# Tuning a nanobody against a fungal PUB domain protein

Our starting design is a nanobody (VHH) modelled against a PUB domain-containing protein from the fungal family Fomitopsidaceae.

The target sequence: MSQIPPQPDHSEIAAAIERRVQAEREKAQADAALKAQREFEQLRDKRQEFRRLIDPGILRPNARELAIEALITLKTLAENILAHPGEDKYKRFKPTNTKIKKVLVDPKGTLEYAVAMGFRPEVVDFQPYYIFSDRLKGDLEIGLAIIHETLERELAKQERAERIRREAKEAELEAKEKVSLPLPTAATH

The starting nanobody: EVQLVESGGGLVQPGGSLRLSCAASGFTFSNYSMAWFRQAPGKEREFVAESGESPFVKYGASVVGRFTMSRDDSKNTVYLQMNSLRAEDTAVYYCAAKNILYDSDDYDYWGQGTLVTVSS

The predicted pose of the binder on its target:
Amino acid sequence: MSQIPPQPDHSEIAAAIERRVQAEREKAQADAALKAQREFEQLRDKRQEFRRLIDPGILRPNARELAIEALITLKTLAENILAHPGEDKYKRFKPTNTKIKKVLVDPKGTLEYAVAMGFRPEVVDFQPYYIFSDRLKGDLEIGLAIIHETLERELAKQERAERIRREAKEAELEAKEKVSLPLPTAATH
Amino acid sequence: EVQLVESGGGLVQPGGSLRLSCAASGFTFSNYSMAWFRQAPGKEREFVAESGESPFVKYGASVVGRFTMSRDDSKNTVYLQMNSLRAEDTAVYYCAAKNILYDSDDYDYWGQGTLVTVSS
């Protein structure tokens, strides 16, 4: 017959319970911190993916005006989905649509950006579509944010360039006006 | 806020001509198909014309050959030139806008309308 282990008293039971509760709290805190870190890293990685799809993927390989028009069109698609979550008409586009073909299908990188935002190719009633998947709303929001930061940057560059050109043209006109003014006849001495 | 403001309606005799205008604001004009509709008293709204990214304007059968729609993107304005007017052309004429990016027959925005009366 083996010996029966000593039974703990009430103080020892209370201390054991307290240690277990503290350990569970510490594990929950560590798990929450690890989850937050993974979520932060996933968000950072997704943002960098979208930036890579815009700057070298869309802006560099296309004419600037076409690239900007494409980004504005992608922005419109994303904003309308977010503004109208119950309306399926905003969640799809036809790649054969004249405007879509011109600015999202024919240019380089633009259709890939739509896919990254959550659009998927489908065929409905023998017609081609790209249809947004609601489960990818997070990707849509991140992709929209990167378009927004890019357009702000590019519009600011354009405004500075236009201001510089306008100021140079005004300086040229002022120089021409000074040359064209009649010389004072009495002051030739 | 989006606005579509029609103008140019009025009273005209049969066989006469009238030119309607619709000034648009509050959206990116190049991304919208613009259209004219009309509604006679007691009748359903009827399609008149549509101008989008396609170089071809679409016309309703009752007006083809008589009406000409044009579009000026620099002024955010569309026009409807109505020639050889008939009594049955009497209606309130509406300007409408549909985002050309989507496969939908629903127009997103509508004007208040301008009255055209064709009467001797």

Residues are numbered sequentially along each chain, without antibody numbering conventions. All structures and binding effects here are computed; none are measured.

The nanobody docks mainly through CDR3. Its Leu101 lies against the target's helical residues Thr73, Thr76, Leu77, Lys99 and Ile100, while its Tyr102 meets the target's Leu77, Asn80 and Tyr90. The binder's Asp103 and Asp108 form salt bridges with the target's Lys94 and Lys89, respectively.

Each candidate adds mutations to the nanobody and is compared with the reference, the best design so far.

## S54G

Ser54, in the binder's CDR2, makes no lasting contact with the target. Does binding get better or worse with S54G?

Most likely neither, so the reference stays. Glycine makes no steady contact either, and this position probably contributes little directly.

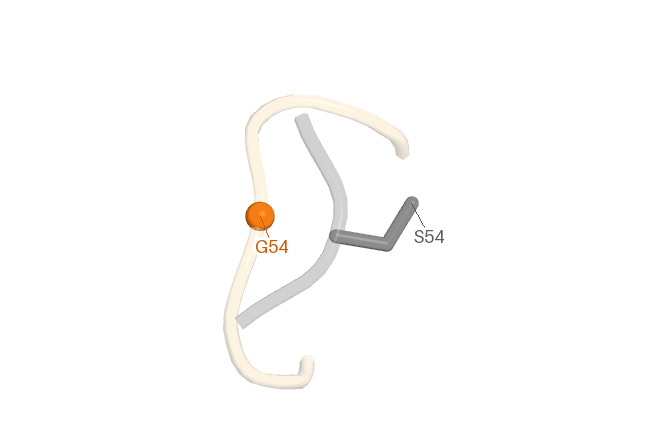
S54G, with the old side chain in gray and the new residue in orange; target residues, blue in these close-ups, are too distant to appear here. These views use one predicted model apiece and draw its polar contacts as dashes; the description keeps to bonds found in a majority of the models.

## I100A

The binder's Ile100, in CDR3, leans on the target's Lys99 and forms a backbone hydrogen bond with its Asn97. Which way does I100A move binding?

The prediction shows no real shift, and the reference stands. Alanine loses the Lys99 contact but keeps the hydrogen bond, suggesting that the backbone matters more here than side-chain bulk.

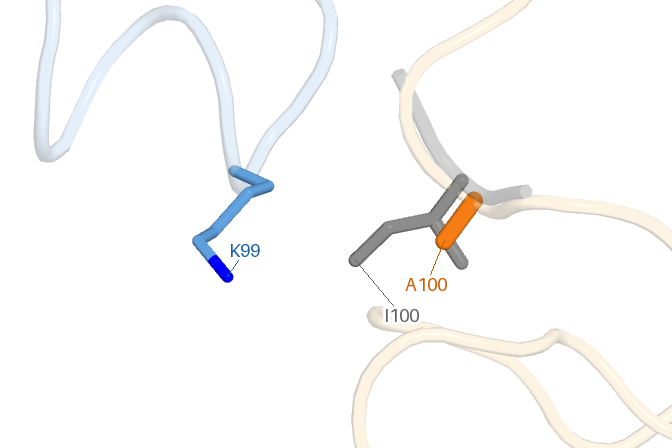
I100A beside the target's Lys99.

## L101P

The binder's Leu101 nestles among the target's Thr73, Thr76, Leu77, Lys99 and Ile100. What happens if we go with L101P?

Predicted binding gets far weaker, and the candidate cannot be placed reliably on the target. Proline has less reach than leucine and constrains the backbone, so it may both vacate this patch and distort CDR3.

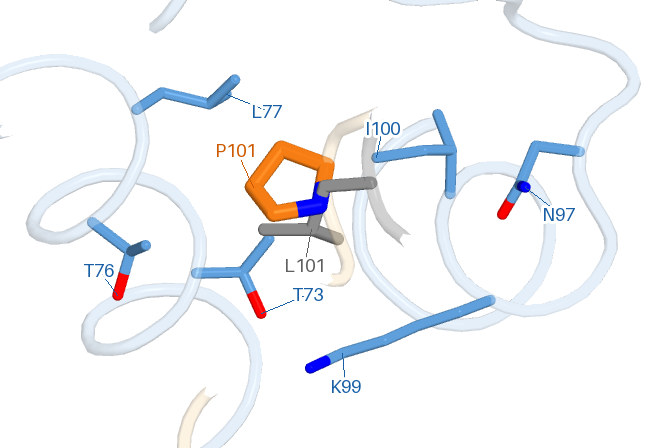
L101P with the target's Thr73, Thr76, Leu77, Lys99 and Ile100.

## N31Q

Asn31, in the binder's CDR1, only grazes the target's Thr76 and Lys99. Is binding better or worse with N31Q?

Better, most likely, and this candidate becomes the reference. Gln31 has no steady target contact in this model, although the binder's Asp108 gains a hydrogen bond to the target's Tyr90. The contacts offer no direct explanation for the gain.

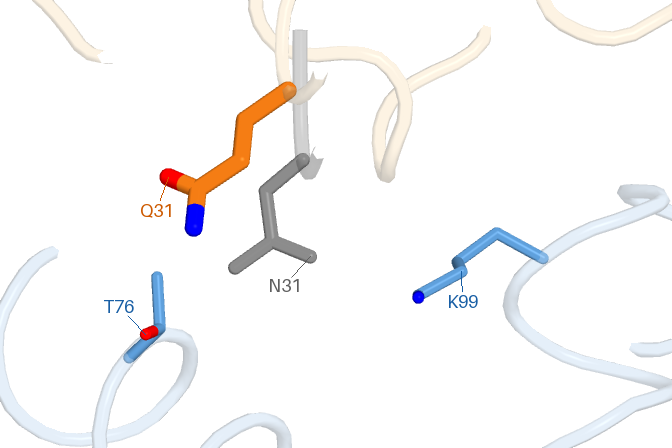
N31Q near the target's Thr76 and Lys99.

## N99A/Y102D

In CDR3, the binder's Asn99 brushes the target's Thr76. Its Tyr102 rests against the target's Leu77 and Tyr90 and hydrogen-bonds to Asn80. In which direction does N99A/Y102D take binding?

Steeply downward, by the prediction, with no dependable binding geometry. Replacing an aromatic ring with a short, charged group beside a leucine is a plausible cause, but the two mutations cannot be separated.

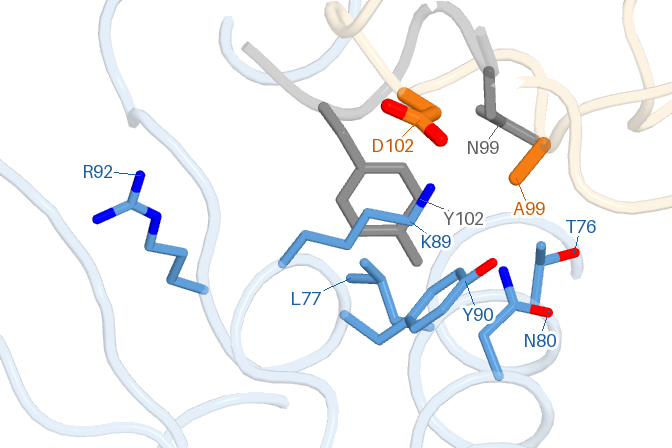
N99A/Y102D with the target's Thr76, Leu77, Asn80 and Tyr90.

## D103P

In the current reference, the binder's Asp103 touches the target's Lys94 and hydrogen-bonds to its Asn97. What does D103P do to binding?

It is expected to weaken, so the mutation is dropped. Proline still touches Lys94 but loses the hydrogen bond, and the binder's Ser104 and Asp106 let go of the target's Lys89. Losing an acid beside a lysine probably hurts, and proline may also reshape the loop.

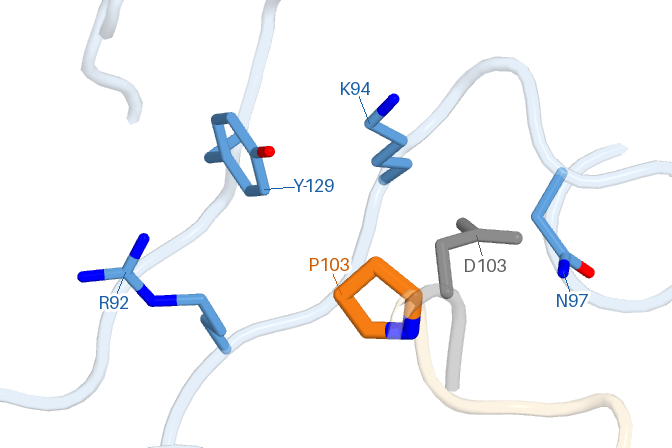
D103P among the target's Arg92, Lys94, Asn97 and Tyr129.

## Y102T/D108Q

The binder's Tyr102 contacts the target's Leu77, Asn80 and Tyr90. Further along CDR3, Asp108 forms a salt bridge with the target's Lys89 and a hydrogen bond with Tyr90. Can you tell whether binding gets worse or better with Y102T/D108Q?

Much worse, most likely, and the model finds no convincing placement. Threonine cannot cover the area of a ring, and glutamine cannot form a salt bridge. Either loss could contribute.

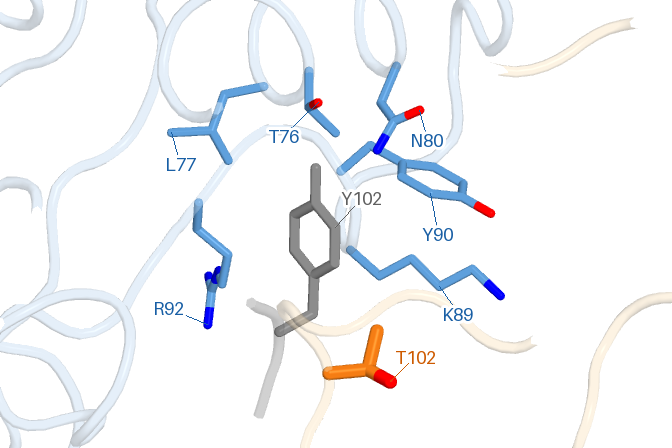
Y102T with the target's Leu77, Asn80, Lys89 and Tyr90.

## Y102F/D108N

The same binder positions change again: Tyr102, which meets the target's Leu77, Asn80 and Tyr90, and Asp108, which engages its Lys89 and Tyr90. Which way does binding go with Y102F/D108N?

It is predicted to hold about level, leaving the reference in place. Phe102 lies against Leu77, Asn80 and Tyr90 without the hydrogen bond, while Asn108 only skims Tyr90. The ring therefore seems more important than the hydroxyl or the salt bridge, though a new hydrogen bond from the binder's Gln31 to the target's Thr76 may offset some loss.

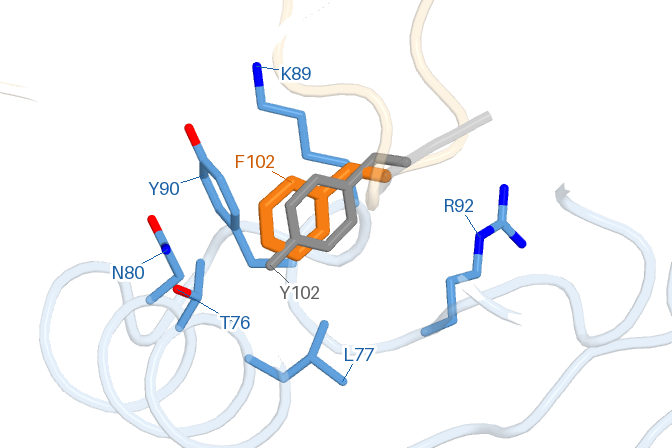
Y102F with the target's Leu77, Asn80, Lys89 and Tyr90.

## Y102N

This time the binder's Tyr102, with its contacts to the target's Leu77, Asn80 and Tyr90, changes alone. What happens with Y102N?

Computed binding falls sharply, and the docking becomes uncertain. Asparagine can form hydrogen bonds, but that apparently cannot replace a broad ring surface against Leu77 and Tyr90.

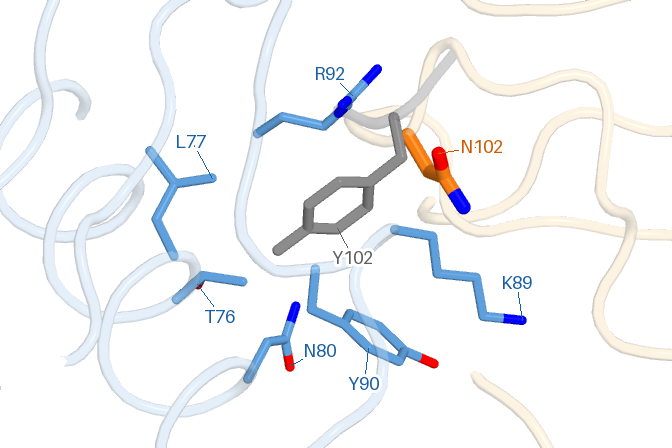
Y102N with the target's Leu77, Asn80 and Tyr90.

## E53Y/D108M

The binder's Glu53, in CDR2, now rests on the target's Thr98, while its Asp108 engages the target's Lys89 and Tyr90. Is E53Y/D108M better or worse for binding?

Worse, most likely, and neither mutation is kept. Tyr53 touches the target's Thr98 and Lys99 and hydrogen-bonds to its Lys102. Met108 touches Tyr90 but has no salt bridge. Removing two acids near a lysine-rich surface may outweigh the new contacts, though we cannot assign the loss to either one.

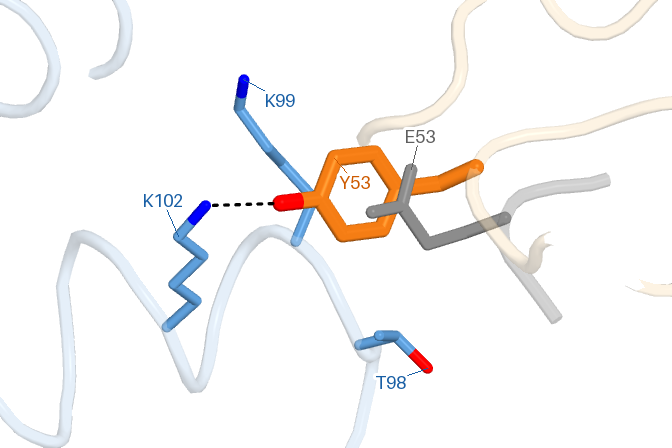
E53Y beside the target's Thr98, Lys99 and Lys102.

## P55G/I100V

Pro55, in the binder's CDR2, has no persistent target contact. The binder's Ile100 touches the target's Lys99 and bonds through its backbone to Asn97. Where does P55G/I100V take binding?

Upward: predicted binding improves, making this the new reference. Val100 keeps the isoleucine's contacts, and Gly55 has no steady ones. Elsewhere, the binder's Gln31 gains a hydrogen bond to the target's Thr76, while some contacts with the target's Thr98 and Lys89 fade. The loops may settle differently, but neither mutation can claim the credit alone.

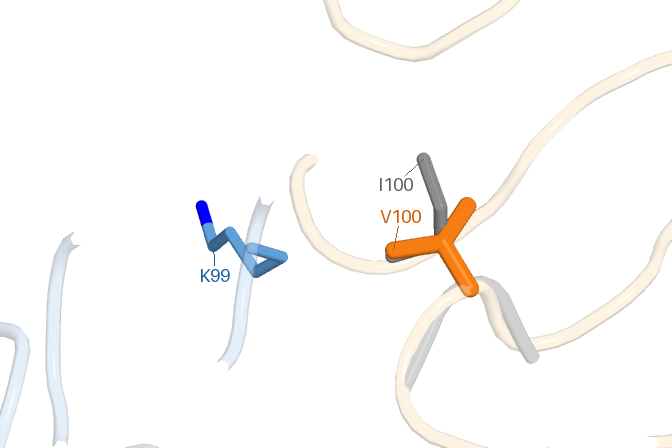
I100V beside the target's Lys99.

## Y102L

In the new reference, the binder's Tyr102 still sits against the target's Leu77 and Tyr90 and hydrogen-bonds to Asn80. What happens if we choose Y102L?

Binding gets much weaker in the model. Leucine touches the target's Lys89 and Tyr90 but loses Leu77 and Asn80. Hydrophobicity alone seems insufficient, and the site probably needs the reach and flat shape of a ring.

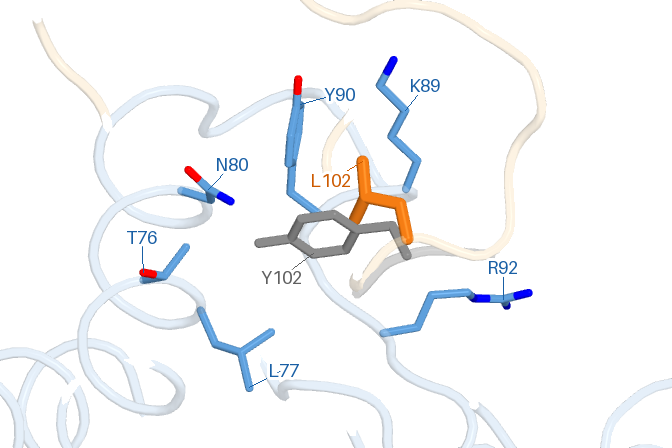
Y102L with the target's Leu77, Asn80, Lys89 and Tyr90.

## L101Q

The binder's Leu101 fills the patch formed by the target's Thr73, Thr76, Leu77, Lys99 and Ile100. Does binding get better or worse with L101Q?

Far worse, most likely. Glutamine gains a hydrogen bond to Thr73 but loses Leu77 and Lys99, and the binder's Asp103 loses a hydrogen bond to the target's Tyr129. A polar amide appears to be a poor substitute for leucine's close, greasy fit.

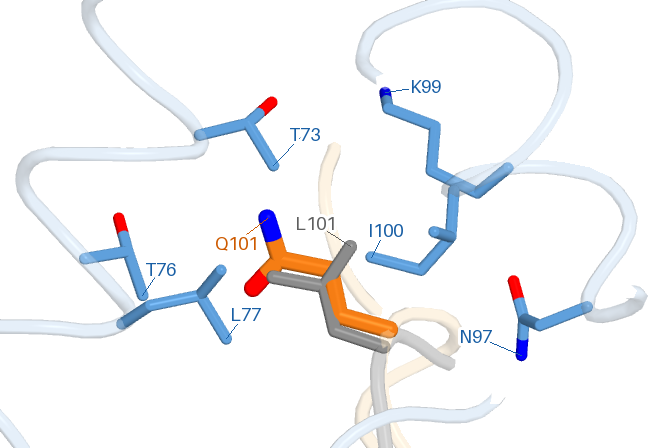
L101Q with the target's Thr73, Thr76, Leu77, Lys99 and Ile100.

## K98R

The binder's Lys98, at the base of CDR3, has no regular contact with the target. In which direction does K98R shift binding?

Upward, according to the prediction, and the reference now includes K98R. Arginine has no steady target contact either, so the interface does not explain the improvement. It might support the loop from within the nanobody, but that is conjecture.

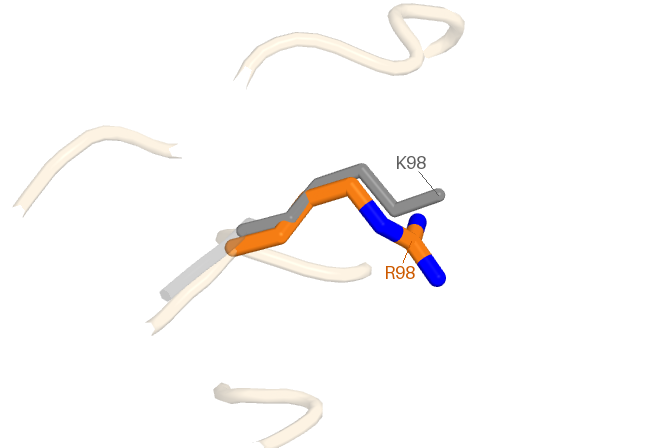
K98R, with no target residue near enough to be drawn.

## T28L/D103K

Thr28, in the binder's CDR1, lightly brushes the target's Ile72. In this reference, the binder's Asp103 forms a salt bridge with the target's Lys94 and a hydrogen bond with its Tyr129. What comes of T28L/D103K?

Predicted binding drops a long way. Leu28 remains marginal to the interface, while Lys103 loses both bonds and puts a positive charge close to Lys94. Repulsion is the likelier cause, although this pair does not isolate it.

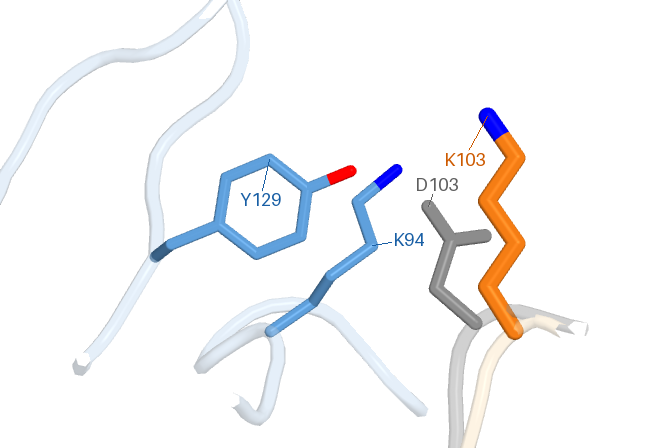
D103K beside the target's Lys94 and Tyr129.

## E53K/L101I

The binder's Glu53 now just grazes the target's Lys99, and its Leu101 occupies the patch around the target's Thr76 and Leu77. Is binding better or worse with E53K/L101I?

Much worse, most likely. Lys53 still only grazes Lys99. Ile101 keeps most of leucine's partners but loses Thr76, and the binder's Gln31 no longer rests against that threonine. Isoleucine branches closer to the backbone and may fit poorly, though the charge reversal near a target lysine could also be responsible.

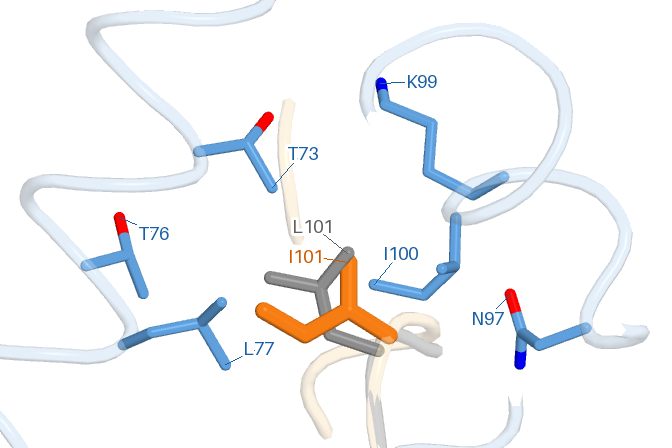
L101I with the target's Thr73, Thr76, Leu77, Lys99 and Ile100.

## D103F

The binder's Asp103 pairs with the target's Lys94 and hydrogen-bonds to its Tyr129. Which way does D103F send binding?

Sharply downward, in the calculation. Phenylalanine still touches both residues but makes neither the salt bridge nor the hydrogen bond. Together with the proline and lysine candidates, this suggests that the position needs aspartate's charge and polarity.

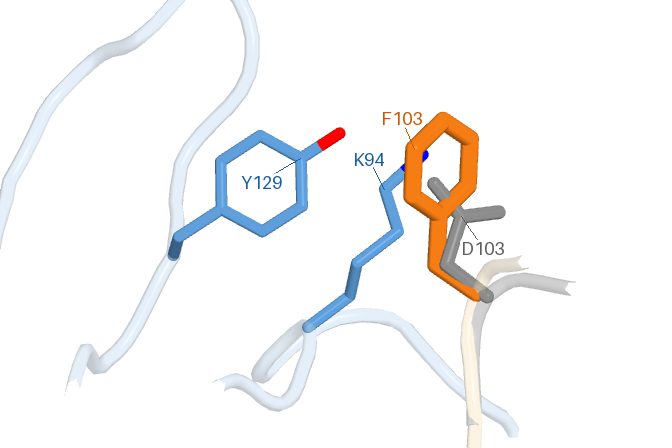
D103F beside the target's Lys94 and Tyr129.

## Y102W

The binder's Tyr102 lies on the target's Leu77 and Tyr90, with a hydrogen bond to Asn80. What happens to binding with Y102W?

It is predicted to weaken, though less severely than with leucine, and the reference stays. Tryptophan touches all of these residues plus the target's Thr76, but loses the hydrogen bond. The binder's Asp103 also parts from the target's Tyr129, and its Asp108 loses the Lys89 salt bridge. The larger ring system probably nudges the rest of CDR3 out of position.

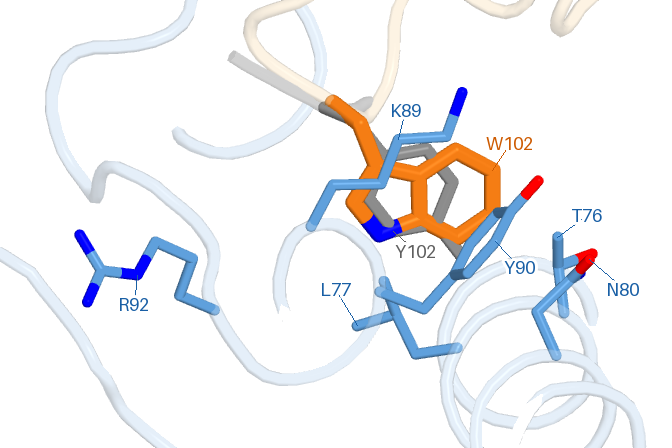
Y102W with the target's Thr76, Leu77, Asn80 and Tyr90.

## What this target wants

The best design carries N31Q, P55G, K98R and I100V. It is predicted to bind far better than the starting nanobody, and its interface is modelled with confidence.

The final sequence: EVQLVESGGGLVQPGGSLRLSCAASGFTFSQYSMAWFRQAPGKEREFVAESGESGFVKYGASVVGRFTMSRDDSKNTVYLQMNSLRAEDTAVYYCAARNVLYDSDDYDYWGQGTLVTVSS

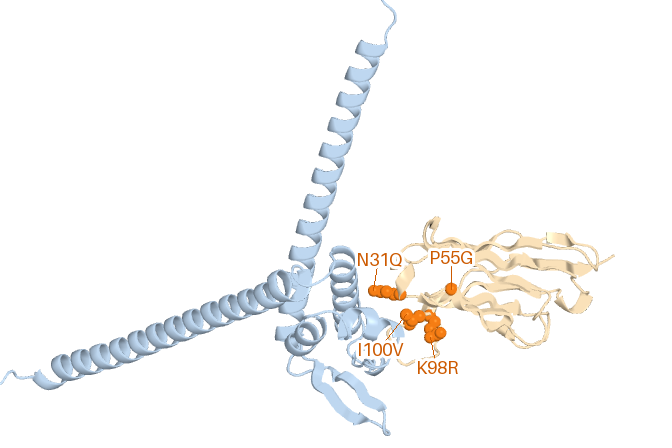
The final complex, with the target in pale blue, the binder in pale orange and the side chains that differ from the start as orange spheres.

The predictions favor a binder that preserves three consecutive CDR3 residues. Position 101 suits leucine, set against the target's Thr73, Thr76, Leu77, Lys99 and Ile100. Position 102 suits a single aromatic ring against the target's Leu77 and Tyr90: tyrosine also bonds to Asn80, and phenylalanine appears tolerable. Position 103 suits aspartate, facing the target's Lys94 and Tyr129.

The surrounding positions look more forgiving. The binder's residue 100 bonds to the target's Asn97 through its backbone and accepts smaller side chains. Its Asp108 pairs with the target's Lys89, though that bridge may be dispensable, and its Gln31 reaches the target's Thr76 in the final model. The predicted gains all come from changes outside the central three residues, including one at position 98 with no steady target contact.

The predictions argue against proline or glutamine at 101, and possibly isoleucine; against non-aromatic side chains or bulky tryptophan at 102; and against giving up the acid at 103, whether for proline, a hydrophobic ring or a positive charge.